Biochemist: The target is a DUF2846 domain-containing protein from Paraburkholderia, possibly just one domain of it, and the binder is a nanobody.

Target: MAVATISVAACGATPAERVPFRAVPAERIVKAGYTEPGGGKIAVDVRRERTDNVVVRFRDVLVYVDGERVTDLMNGEYVVFFLSPGVHRLAVSTQFDPVRELQFLVTADPRYTNRASVTFKPDHRVELRRVAQ

Starting nanobody: QVQLQESGGGLVQAGGSLRLSCAASERLSSSSTSGWFRQAPGREREFLAQIKWSGGIAYYAESVKDRTTISRDNAKNTVYLEMNNLNADDTGIYFCAAHDKERSDTYEPNTYWGQGTQVTVSS

This is the structural model for those sequences.
Amino acid sequence: MAVATISVAACGATPAERVPFRAVPAERIVKAGYTEPGGGKIAVDVRRERTDNVVVRFRDVLVYVDGERVTDLMNGEYVVFFLSPGVHRLAVSTQFDPVRELQFLVTADPRYTNRASVTFKPDHRVELRRVAQ
Amino acid sequence: QVQLQESGGGLVQAGGSLRLSCAASERLSSSSTSGWFRQAPGREREFLAQIKWSGGIAYYAESVKDRTTISRDNAKNTVYLEMNNLNADDTGIYFCAAHDKERSDTYEPNTYWGQGTQVTVSS
Repeated sequence: MAVATISVAACGATPAERVPFRAVPAERIVKAGYTEPGGGKIAVDVRRERTDNVVVRFRDVLVYVDGERVTDLMNGEYVVFFLSPGVHRLAVSTQFDPVRELQFLVTADPRYTNRASVTFKPDHRVELRRVAQ
Repeated sequence: QVQLQESGGGLVQAGGSLRLSCAASERLSSSSTSGWFRQAPGREREFLAQIKWSGGIAYYAESVKDRTTISRDNAKNTVYLEMNNLNADDTGIYFCAAHDKERSDTYEPNTYWGQGTQVTVSS
């Protein structure tokens, strides 16, 4: 699809327009074995929250699983990993931020979500957090 | 390892312009992104501009976008920063940085920083 790239200098975010998150294109998955279901693996959703802040919205967020770079996330994208139950290392960086790592317990227990959120702090540093249920 | 060297700093009159260069010691891939930052003493490092080597798409901090241009010369492995209409608040150490995704398979340091060049704006 041809997308007219318009940098909108909005007065803050535009929260009334709920733009769906977009899946990372398959072409940007650079390591096999992390995005394929099966074998008792559990879906783990990692998503990068939208921001209109031009300093950070155009940075690439590099995403690592257990020490390997698997993909990157652009503004408003998500990826679903399929990981075995247990503790994994989820991590992110950008072109200009060092790695931020989260010890992430992947669990089949339906009372808990297997979701992580990537945001940027006001000082423009990247942050990775588990989404609470 | 990639080394970055800034040049073009120094004393500049208020209302004047600066043009900084950042030469890389090795060729960076087309998947690379370069950027410029600055830092005044006791303050956090401030993002100014970034440019993707493929396509030359540039992004700027809002505070400087109207008077700032980042550019690159791929043949010279060099990124430039031009800034016009300088004032005393532009005084600081200016750093270039580069990140090459083709060198970023693991956690290892994958962002290269220059040593910085001092820019001092007098009035």

What is the site like?

Structural biologist: Numbering sequentially along each chain, it includes the target's helical V55 and F58, strand residues L62, Y64 and R69, and a loop carrying Q95 and F96. Every structure, gain, loss and tie here is a computed estimate, with nothing measured.

Biochemist: What does D105W do in the nanobody's CDR3?

Structural biologist: The mutant ranks about level with the start. Aspartate forms a salt bridge with target K31, whereas tryptophan lies against target V30 and R69, keeping the backbone hydrogen bond to R69. The trade seems even, and the start remains the working design.

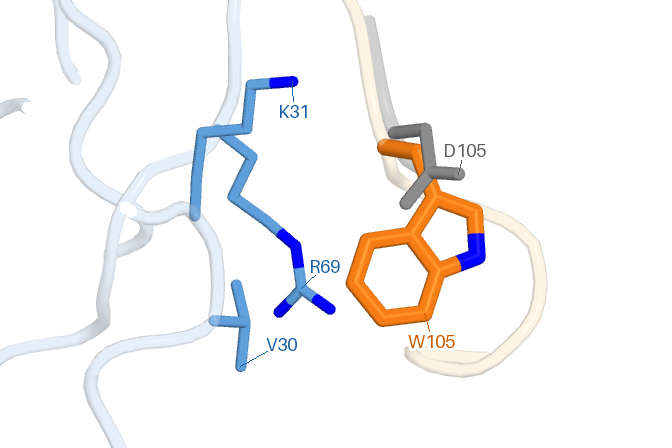
D105W near target V30, K31 and R69, with the old side chain gray, the new one orange and target residues blue. Each close-up shows one of several predicted models, with close polar atoms joined by dashes; the text counts only contacts that most of the models share.

Biochemist: And H99F, also in CDR3?

Structural biologist: It underperforms badly in silico and is dropped. Histidine rests on target L62 and Q95, but the mutant cannot be placed reliably, so contacts offer no explanation.

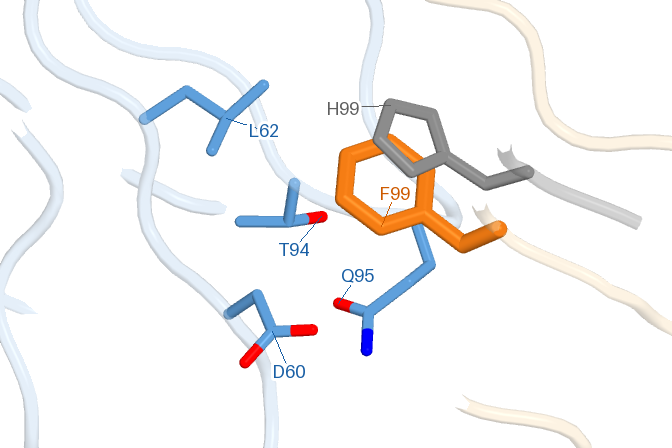
H99F beside target D60, L62, T94 and Q95.

Biochemist: What about G35P, Q50Y, Y59Q and S104L together?

Structural biologist: That mutant ranks far lower, with no dependable binding geometry, so the start stays. Originally, CDR2's Q50 and Y59 meet target F96 and F58 respectively, while G35 in CDR1 and S104 in CDR3 only graze the target. No single substitution can be blamed.

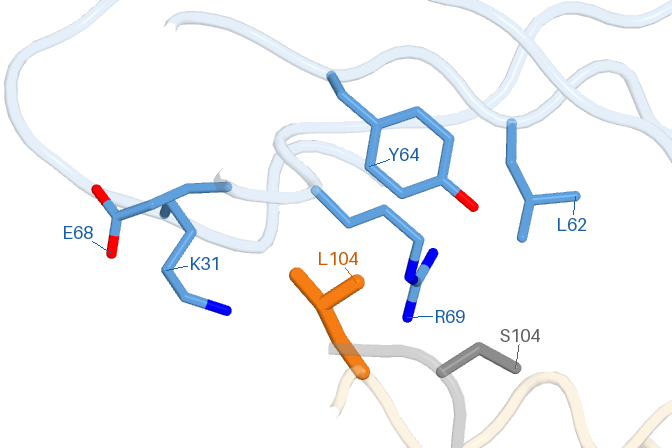
S104L, overlaid on the earlier design's pose, near target K31, L62, Y64, E68 and R69.

Biochemist: How does the combination of I57R, Y59I, D105W and E108P fare?

Structural biologist: Predicted affinity is higher, and this becomes the working design. In CDR2, I59 reaches target V55 as well as the F58 that tyrosine touched, while position 57 makes no lasting contact either way. W105 again exchanges the K31 salt bridge for V30 and R69. P108 only brushes target V99, but neighboring P109 now settles against target Y64 and V99. Broader nonpolar contact may help, though the credit cannot be divided, and D105W alone was neutral.

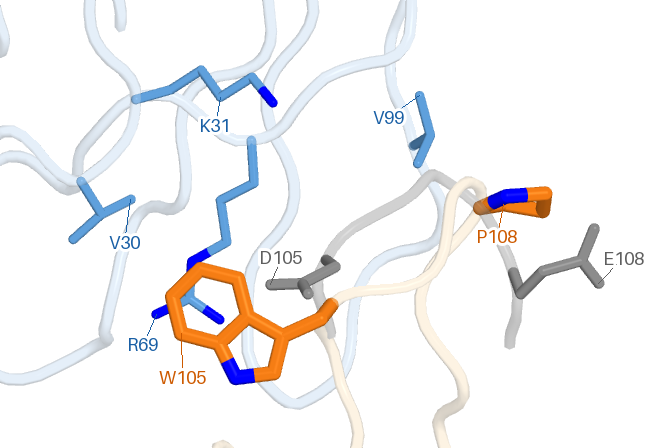
D105W and E108P with target V30, K31, R69 and V99.

Biochemist: From there, what happens with T33D, G35E, I59L and S104A?

Structural biologist: The mutant ranks much lower and is discarded; its placement is too uncertain to interpret. In the working design, CDR1's T33 touches target Q95 and F96, and G35 skims F96. Two carboxylates beside that ring could be costly, but I59L and S104A may also contribute.

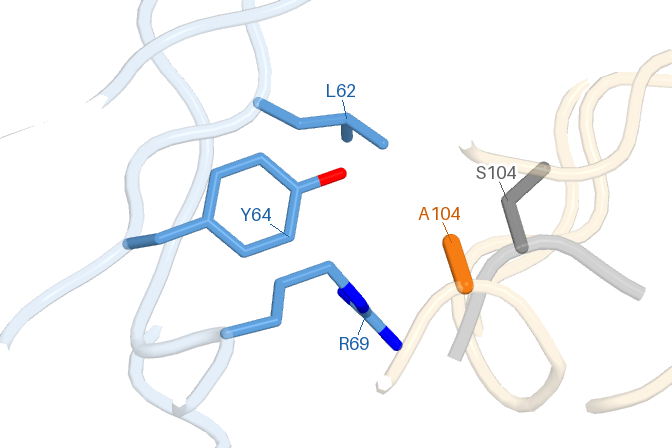
S104A near target L62, Y64 and R69.

Biochemist: What does H99F do in this background?

Structural biologist: Here it outperforms the working design in silico and is carried forward. Histidine now contacts only target Q95, whereas phenylalanine spans Q95 and L62, a natural partner for a nonpolar ring. The binder's P109 also gains target S93. Since the same substitution fared badly in the starting sequence, its value apparently depends on the surrounding residues.

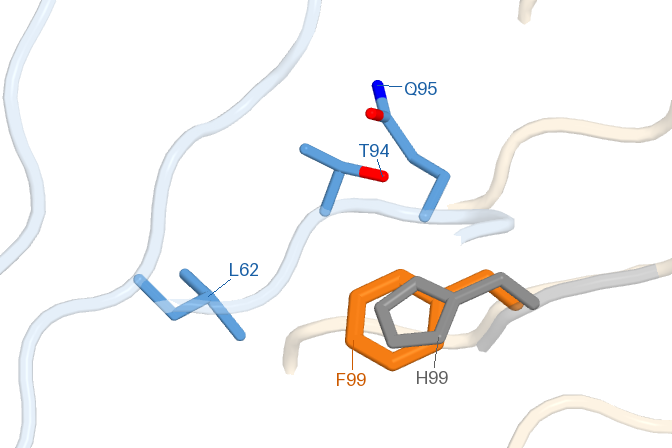
H99F with target L62, T94 and Q95.

Biochemist: And Q50Y by itself?

Structural biologist: The modelled interaction gets weaker, so glutamine stays. Q50 hydrogen-bonds to target R59 and touches F96; tyrosine leans on both without that bond. Framework F47 also loses target H124. The binder's T33 and K52 gain polar contacts, but evidently too little to compensate.

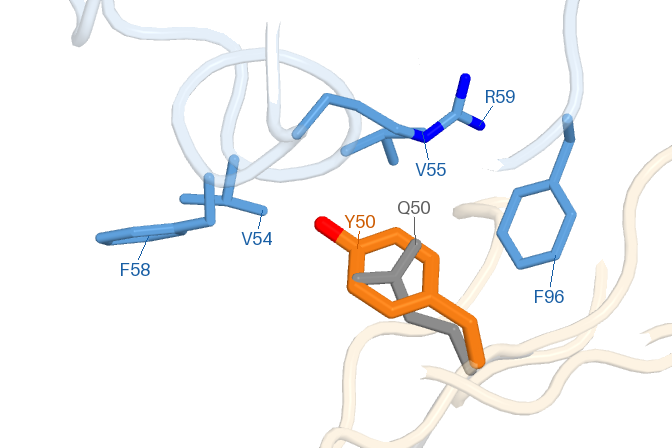
Q50Y among target V54, V55, F58, R59 and F96.

Biochemist: What about Y107W in CDR3?

Structural biologist: It is predicted to destabilize the complex and is not kept. Both rings cover target Y64, G67, A91 and V99, but only tyrosine hydrogen-bonds to target E101, suggesting that its hydroxyl matters. The binder's P109 also lets go of target S93.

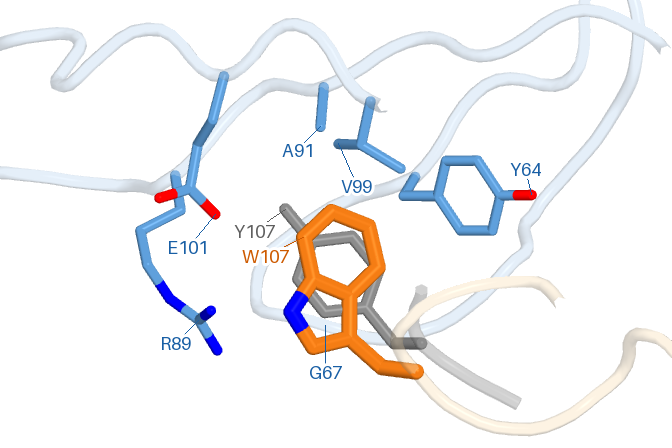
Y107W amid target Y64, G67, R89, A91, V99 and E101.

Biochemist: How does R57K compare?

Structural biologist: Predicted affinity is essentially unchanged. Arginine by now lies against target F58, while lysine finds no consistent partner, so that contact probably adds little. The working design keeps R57.

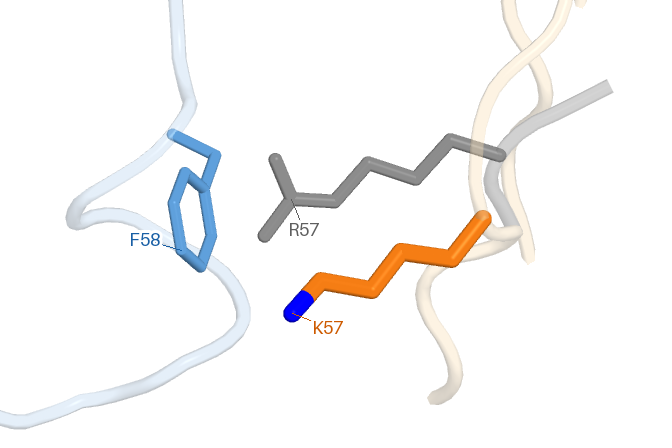
R57K near target F58.

Biochemist: And Q50H?

Structural biologist: It ranks about the same, and Q50 is retained. Histidine preserves both the hydrogen bond to target R59 and the contact with F96, while the binder's K52 replaces K101 in pairing with target D60. Set beside the tyrosine result, this suggests the bond to R59 is worth having.

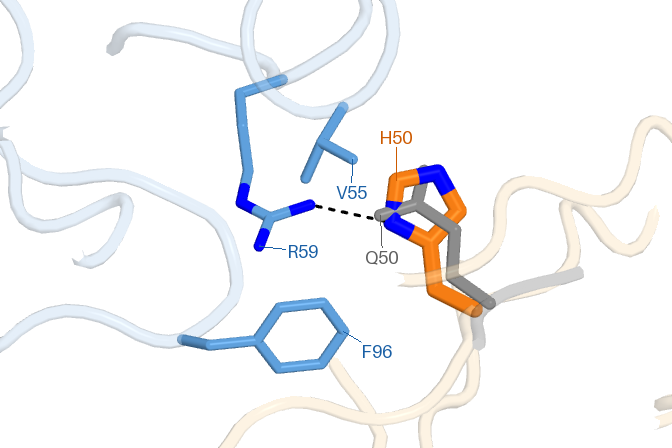
Q50H with target V55, R59 and F96.

Biochemist: What does F99V do?

Structural biologist: The modelled interaction gets much weaker, so phenylalanine stays. Valine still touches target Q95 but falls short of L62. Elsewhere, the binder's F47, K101 and T111 lose contacts with target H124, R69 and F96 respectively. Being nonpolar seems insufficient here without the ring's reach.

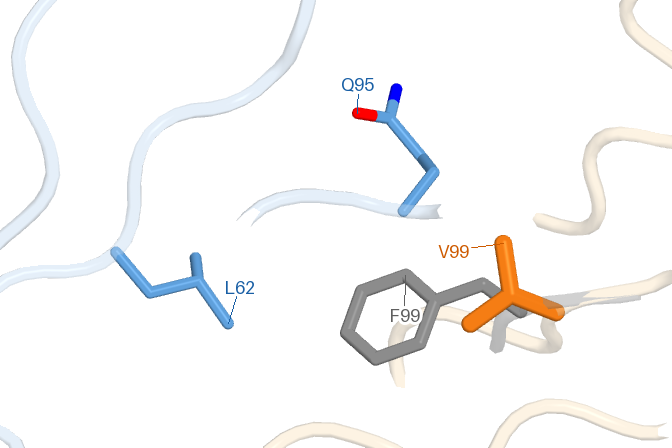
F99V beside target L62 and Q95.

Biochemist: What about W105F?

Structural biologist: The two perform comparably in silico. Either ring sits against target V30 and R69, so the smaller one appears adequate for that surface. W105 remains in the working design.

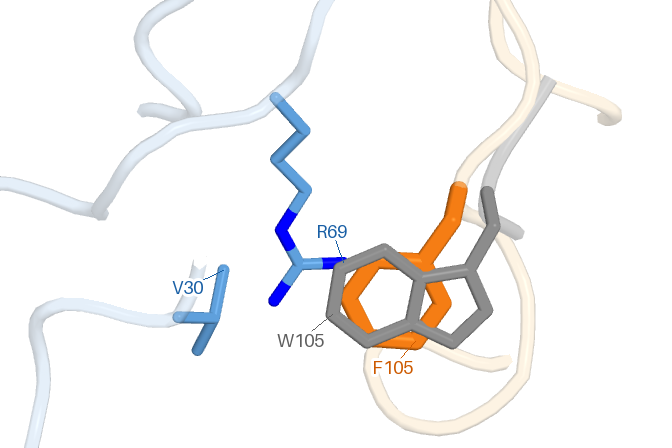
W105F against target V30 and R69.

Biochemist: How about S104D?

Structural biologist: It is predicted to stabilize the complex and joins the working design. Position 104 gives up a backbone hydrogen bond to target R69, and aspartate has no persistent target contact. Next door, however, W105 gains target L62 and Y64 and a backbone hydrogen bond to R69, while the binder's K101, Y107 and P109 shed some contacts. The benefit may be indirect, through a reshaped CDR3 that seats the tryptophan better.

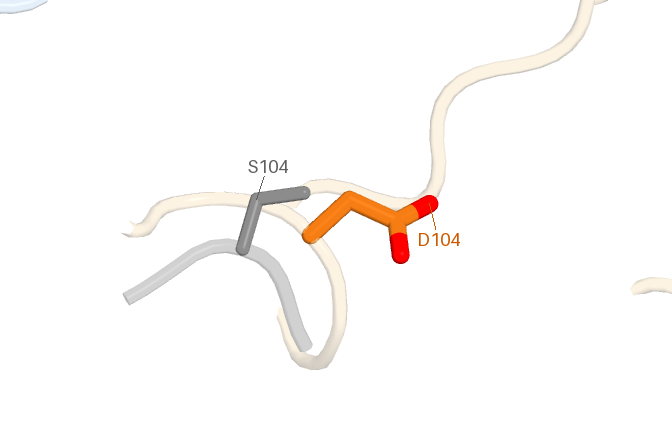
S104D, with no target residue close enough to be drawn.

Biochemist: What comes of S34G, F99D, Y107H and T111E together?

Structural biologist: The mutant ranks far lower, yields no trustworthy complex and is set aside. It removes the F99 ring from target L62 and the Y107 hydroxyl from target R89 and E101. It also alters T111, which hydrogen-bonds to the target's Q95 backbone, and S34, at the edge of F96. A charge beside L62 is a plausible liability, but the effects cannot be separated.

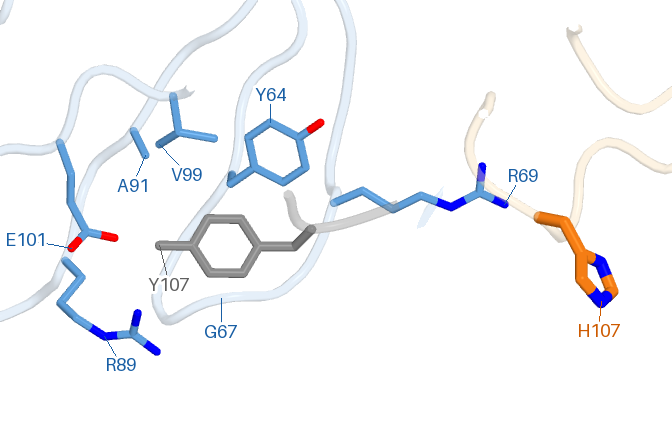
Y107H, overlaid on the earlier design's pose, near target Y64, G67, R69, R89, A91, V99 and E101.

Biochemist: And F99H, restoring the original residue?

Structural biologist: Predicted affinity is lower, so F99 stays. Histidine keeps target Q95 but loses L62. W105 also loses target L62 and Y64, and backbone bonding to R69 shifts from it to the binder's K101 and D104. Phenylalanine may therefore help position the rest of the loop.

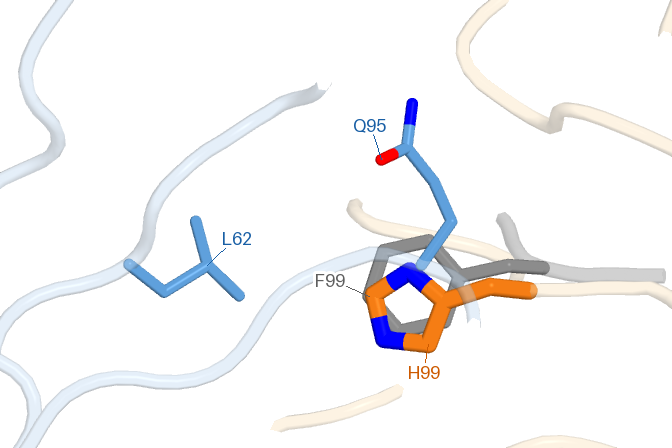
F99H with target L62 and Q95.

Biochemist: Which design is best overall?

Structural biologist: The one carrying I57R, Y59I, H99F, S104D, D105W and E108P. It ranks far higher than the start, and its interface is predicted with confidence.

Final nanobody: QVQLQESGGGLVQAGGSLRLSCAASERLSSSSTSGWFRQAPGREREFLAQIKWSGGRAIYAESVKDRTTISRDNAKNTVYLEMNNLNADDTGIYFCAAFDKERDWTYPPNTYWGQGTQVTVSS

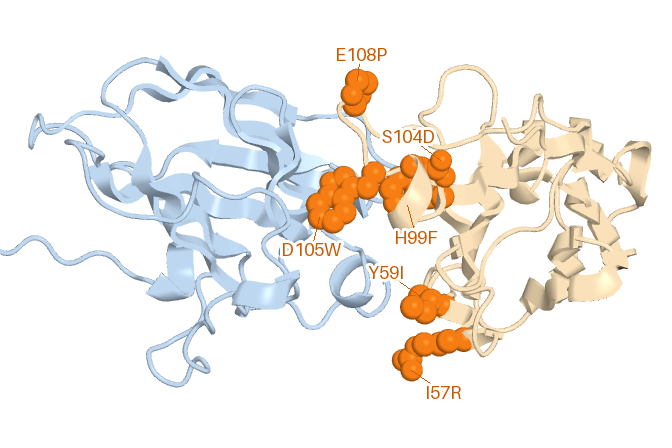
The whole final complex, with the target pale blue, the binder pale orange and side chains that differ from the start as orange spheres.

Biochemist: So what does this target want from a binder?

Structural biologist: The predictions favor aromatic CDR3 side chains along its strands. That means phenylalanine at 99, reaching target L62 and Q95, though only in the remodelled background, and tyrosine at 107, covering target Y64, G67 and V99 while hydrogen-bonding to R89 and E101. Tryptophan at 105 spreads across target V30, L62, Y64 and R69, apparently helped by aspartate at 104; phenylalanine matched it before that aspartate arrived.

Position 50 suits glutamine or histidine, either able to hydrogen-bond to target R59. In the final model, the binder's F47 and I59 meet the helix at V55, while its T33, F37, A97 and W113 surround target F96. Salt bridges link binder K101 to target D60 and D72, and binder E44 to target R125, though these were not probed individually.

The predictions disfavor valine or a return to histidine at 99, tyrosine at 50 and tryptophan at 107. They also argue for caution with combinations that put proline or acidic residues near target F96 and L62.